Biochemist: Which surface of the target does this minibinder cover?

Structural biologist: A mostly helical patch on a prophage protein from Enterobacterales, where alanines and isoleucines lie among acidic side chains.

Biochemist: Here is the target's sequence: MDKPIPLDLAAYRAGLNSSLFEVIISKAAEENVSGQLADLIAIACDLNEEIRDVLAKAVEKRGVIVHGVER

And here is the 93-residue starting binder: QELSPKEQRAMRAGARAVRPVARERGDARLLRFGERVLEEAGGPISVEAVRRDAREFAELLRAAGNPSPEELRTLLAWFPEPFVEVVREELAQ

A model of the two together, with the target as the first chain:
């Protein structure tokens, strides 16, 4: 059974995926992709950003707990 | 009057598309614009705010040496109509 990915590594990977979407969005504009494909790309990018935000906040909160300070 | 959810998503996509162009050109003002608009479009945004953003974008494009028609089409590809309308009007002056 594989061990779960560390939270901060998951957050880092979501950040890399955000950079990937930035390139995808730029290339889709250059290639003048269909409106339907553009909508799908924008939705996927938004979903990734929601995930990245959640992970970033979870990493920050875990850091507070690790130091033994409740806020 | 606020943008619809679809238009708000278009603002975010447009802002995301601006950032790599700004970085490639070394254009710090354009990069900060893209970053600010992306954050602004994370929540409800008024049509008036979108028009102000569009005027600023047009000014930044002029300062960078006015885009060709193809460059402008690519830069505006994601943005919603109220934004595109204002940018094109401002650059036509």

How do they meet?

Structural biologist: Every structure and effect here is computed, with no experiment to confirm it. The binder's first helix presents basic side chains to target Glu22, Asp39 and Asp46. Its fourth helix rests on target Ala29, and its loop residue Trp78 lies against target Ile25, Ala28, Ala38 and Ile41. Each mutant is made from, and compared with, the best design so far.

Biochemist: What do R19H and R23Y do in the first helix?

Structural biologist: They bring a large predicted loss. Both arginines form salt bridges with target Glu22, and without them the binder has no reliable placement. Losing that charge pairing is a plausible cause.

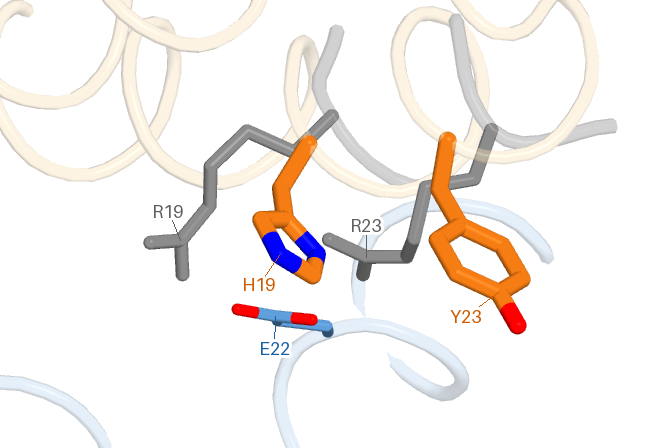
R19H and R23Y beside target Glu22, with old side chains gray, new ones orange and target residues blue. Here and below, any dashes link polar atoms that lie close in one sampled model; the description keeps to bonds found in a majority of the models.

Biochemist: How about R16Q with R73Q?

Structural biologist: That mutant is predicted to bind far worse. Binder Arg16 lies against target Ile25 and Cys45 while pairing with Asp46, and binder Arg73 hydrogen-bonds to the target backbone at Ala29. Glutamine is shorter and neutral, so it may lack the reach or the charge, though its contacts are uncertain.

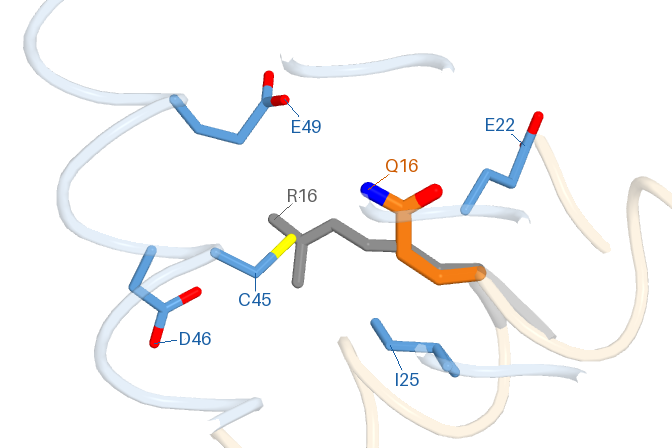
R16Q laid onto the earlier pose, near target Ile25, Cys45 and Asp46.

Biochemist: And A13L with T74W?

Structural biologist: The predicted effect is strongly negative. Binder Ala13 only grazes target Ile25 and Ala42, while binder Thr74 rests on Ala29. Added bulk could crowd either site, but no dependable complex emerges to show which.

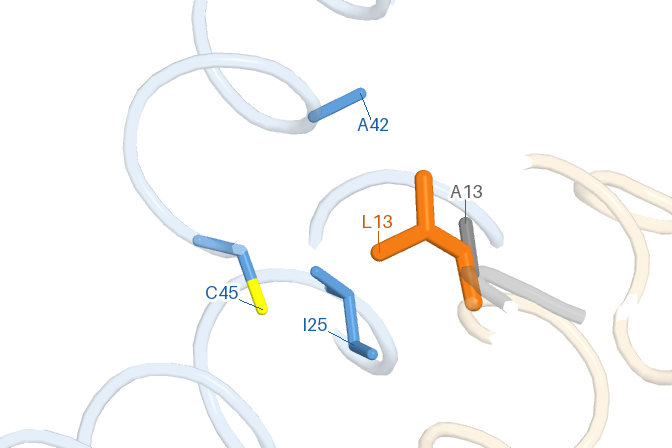
A13L near target Ile25, Ala42 and Cys45.

Biochemist: What does R9N do alone?

Structural biologist: It is predicted to diminish binding sharply. Binder Arg9 stretches from the first helix across target Ala42, Ile43 and Asp46. The mutant's placement is unclear, but asparagine is probably too short to cover that surface, and it offers the nearby acids no positive charge.

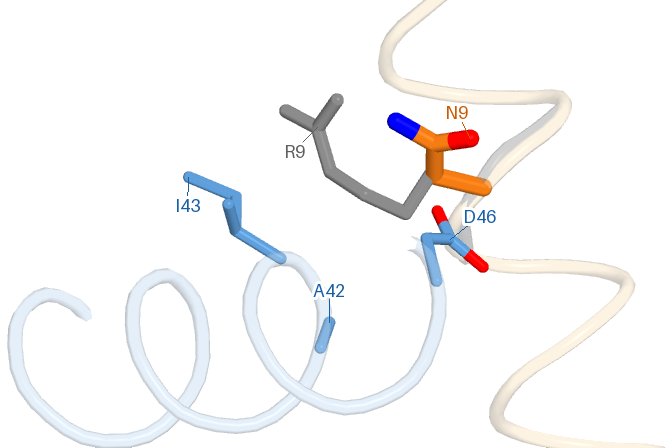
R9N laid onto the earlier pose, with target Ala42, Ile43 and Asp46.

Biochemist: What about R9K with P20R?

Structural biologist: It comes out far behind in the prediction, with no settled arrangement. Lysine keeps the charge of binder Arg9 but lacks its flat guanidinium group. Binder Pro20, which leans on target Glu22, changes too, so either could be responsible.

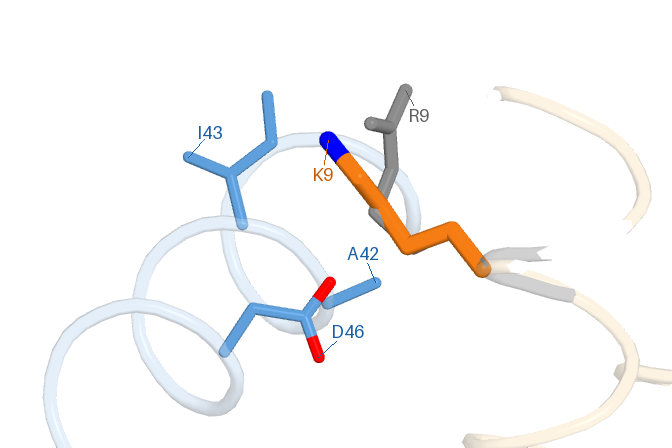
R9K laid onto the earlier pose, with target Ala42, Ile43 and Asp46.

Biochemist: And R9A with P20K?

Structural biologist: Again the predicted loss is large. Alanine can hardly span the surface under binder Arg9. Lysine might in principle attract target Glu22, but no trustworthy structure supports that.

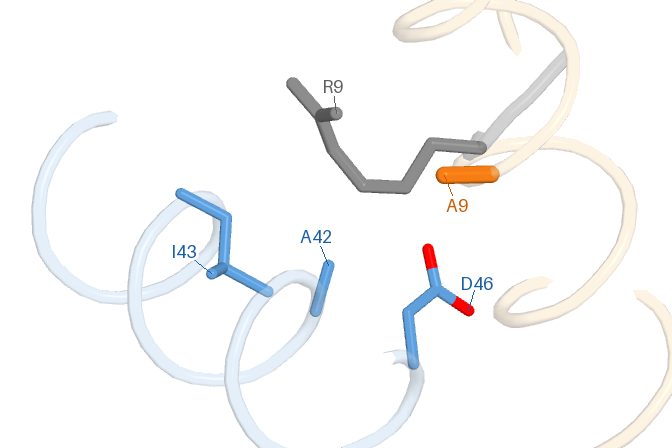
R9A facing target Ala42, Ile43 and Asp46.

Biochemist: How does R9K fare with W78I?

Structural biologist: The pair is predicted to bind much worse, and the new contacts are unresolved. Besides its nonpolar contacts, binder Trp78 hydrogen-bonds to the target backbone at Ile25. Isoleucine has neither the broad ring nor that donor, although the change at position 9 may also contribute.

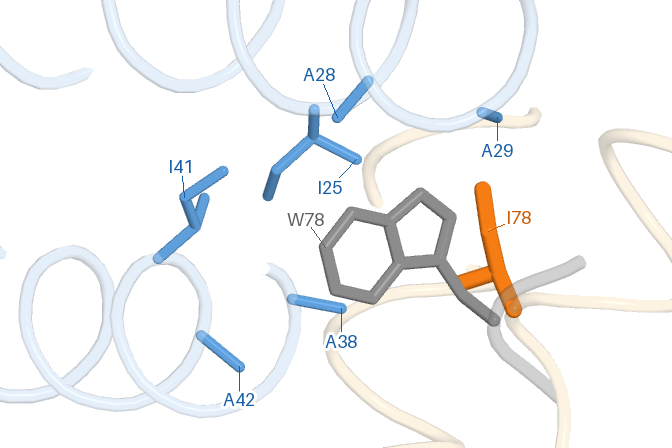
W78I laid onto the earlier pose, among target Ile25, Ala28, Ala38 and Ile41.

Biochemist: And W78I with T74V?

Structural biologist: This also falls far behind in the prediction, without a clear docking position. Valine resembles in shape the threonine that meets target Ala29, so I suspect the missing ring, but neither substitution is isolated.

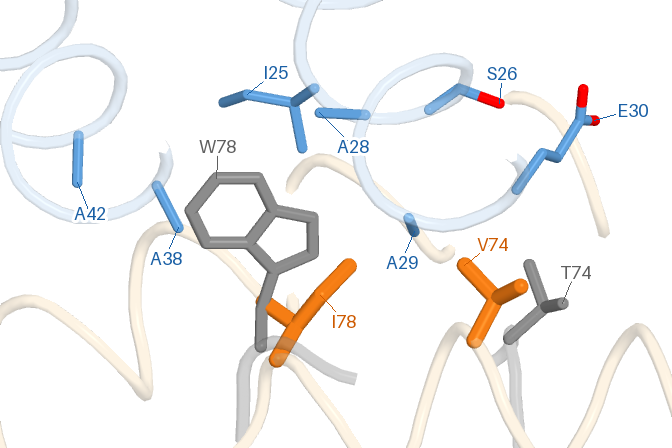
W78I and T74V laid onto the earlier pose, near target Ile25, Ala28, Ala29 and Ala38.

Biochemist: What happens with R9Y and R73Y?

Structural biologist: They are predicted to diminish binding greatly. Stiff, neutral rings may reproduce neither the reach of binder Arg9 nor the bond from binder Arg73 to the target backbone. Where the tyrosines would sit is uncertain.

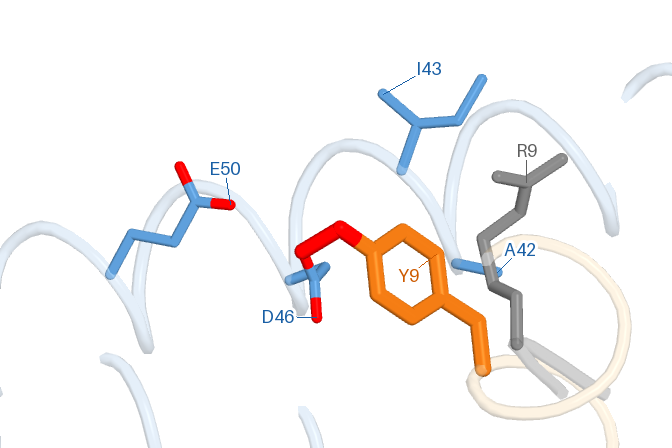
R9Y near target Ala42, Ile43, Asp46 and Glu50.

Biochemist: And R9W with R12Y?

Structural biologist: The predicted effect is heavily negative, leaving the binder's position in doubt. Binder Arg12 forms a salt bridge with target Asp46, which binder Arg9 also touches. Removing both charges probably leaves that acid poorly matched.

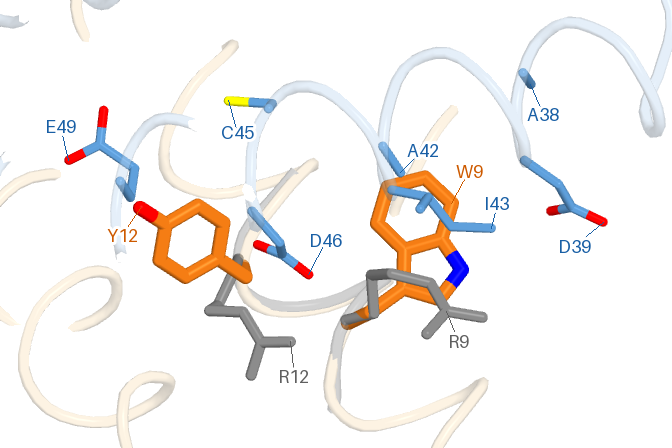
R9W and R12Y laid onto the earlier pose, near target Asp39, Ala42, Ile43 and Asp46.

Biochemist: What does A17H do in the first helix?

Structural biologist: It is predicted to boost binding. Alanine scarcely reaches target Ile25, whereas histidine settles against Ile25 and Ser26, apparently filling spare room. This mutant becomes the best design so far.

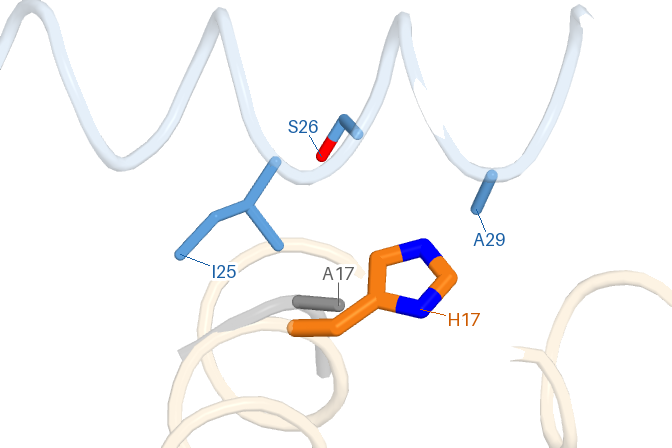
A17H beside target Ile25, Ser26 and Ala29.

Biochemist: With His17 kept, what about R73Y alone?

Structural biologist: It gives a large predicted loss. In this design binder Arg73 merely brushes target Asn32, and the mutant cannot be placed reliably, so the contacts don't explain the result.

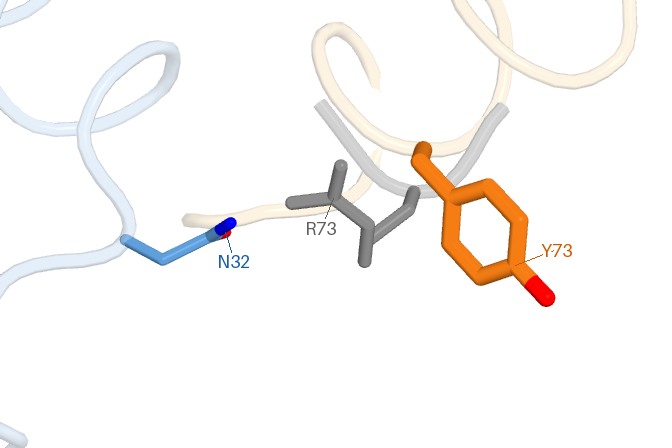
R73Y near target Asn32.

Biochemist: How about R19I with P20I?

Structural biologist: That mutant comes out ahead in the prediction, and both substitutions are carried forward. Binder Ile20 keeps proline's contact with target Glu22 and adds Ile25, while binder Ile19 gives up the salt bridge to Glu22 and has no lasting target contact. Elsewhere, binder Arg9 replaces Lys6 in pairing with target Asp39, and binder His17 leaves target Ser26. The extra nonpolar contact may help, as may removing a proline from a helix, but the credit cannot be divided.

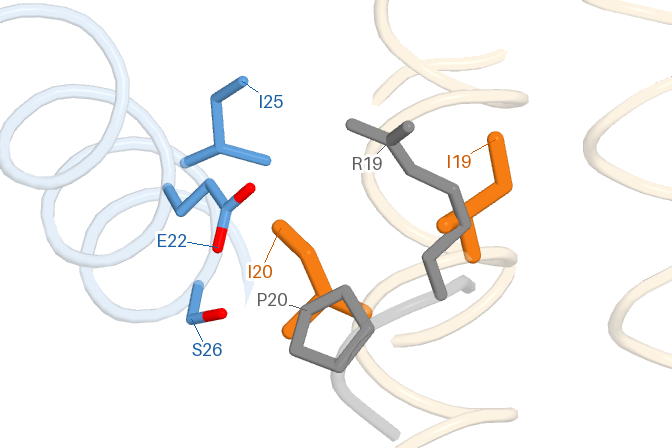
P20I and R19I near target Glu22, Ile25 and Ser26.

Biochemist: And A13L with W78F?

Structural biologist: The predicted effect is positive, making this the best design so far. Binder Leu13 presses against target Ile25, Ala38 and Ala42, where alanine made little contact. Binder Phe78 loses tryptophan's hydrogen bond and its contact with target Ile41, but keeps Ile25, Ala28 and Ala38 and adds Ala29. Binder His17 also reaches Ala29, while binder Arg9 and Thr74 come away from target Ala42 and Glu30, respectively.

Since A13L also appears in the earlier predicted loss with T74W, its partner seems to matter. Perhaps the smaller ring at 78 makes room for leucine, or perhaps Trp74 is the obstacle in that earlier mutant.

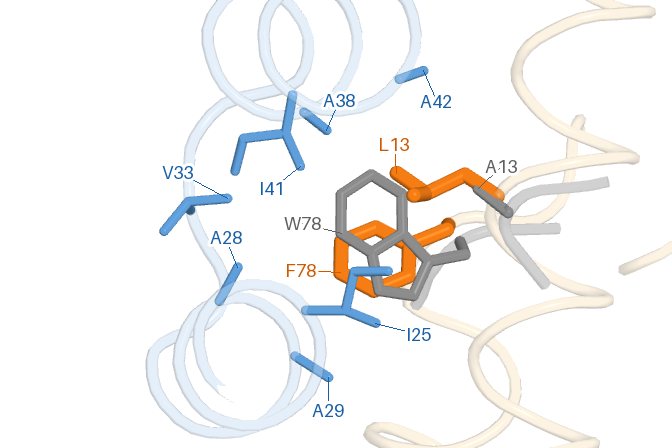
W78F and A13L among target Ile25, Ala28, Ala29, Ala38 and Ala42.

Biochemist: What do I20L and F78G do?

Structural biologist: Together they are predicted to bind far worse, with no convincing fit. Glycine removes the ring covering target Ile25 and the neighbouring alanines. That seems the likelier cause, though leucine could also fit differently against target Glu22 and Ile25.

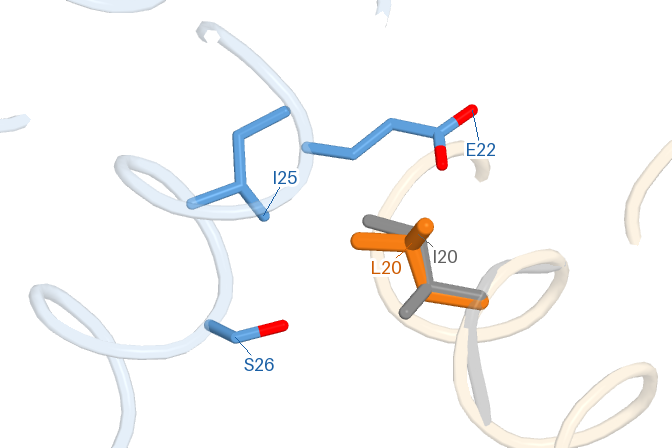
I20L laid onto the earlier pose, near target Glu22, Ile25 and Ser26.

Biochemist: And L13D with A77S?

Structural biologist: The predicted loss is large, and the new contacts are indeterminate. Aspartate would put a negative charge where binder Leu13 meets nonpolar target residues, and serine adds a hydroxyl where binder Ala77 meets target Ala29. Burying either could be costly.

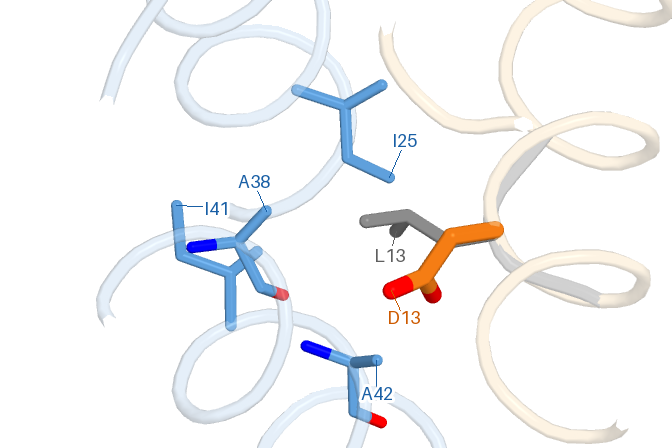
L13D laid onto the earlier pose, among target Ile25, Ala38, Ile41 and Ala42.

Biochemist: Which design ranks highest overall?

Structural biologist: The one carrying A13L, A17H, R19I, P20I and W78F. It is predicted to bind far better than the start, with a confidently modelled interface. Its sequence is: QELSPKEQRAMRLGARHVIIVARERGDARLLRFGERVLEEAGGPISVEAVRRDAREFAELLRAAGNPSPEELRTLLAFFPEPFVEVVREELAQ

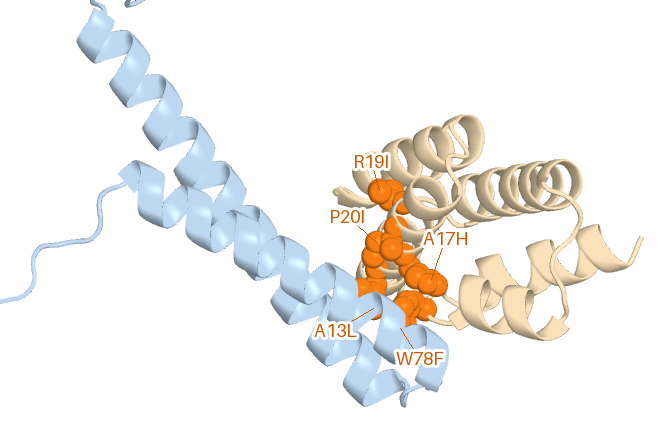
The whole final complex, with the target pale blue, the binder pale orange and side chains that differ from the start as orange spheres.

Biochemist: So what does this target want from a binder?

Structural biologist: The predictions favor a snug, largely nonpolar centre bordered by positive charge. Binder Leu13, His17, Ile20 and Phe78 gather around target Ile25, while the binder's small Thr74 and Ala77 lie on target Ala29. Around them, binder arginines meet target acids: Arg9 with Asp39, Arg12 and Arg16 with Asp46, and Arg23 with Glu22. Binder Arg73 hydrogen-bonds to the target backbone at Glu30, whereas position 19 can do without its charge.

The clearest things to avoid are asparagine at binder position 9 and tyrosine at 73. On the less direct evidence of paired substitutions, the predictions also favor keeping the other interface arginines and an aromatic ring at 78, and avoiding an acid at 13 or a bulky side chain at 74.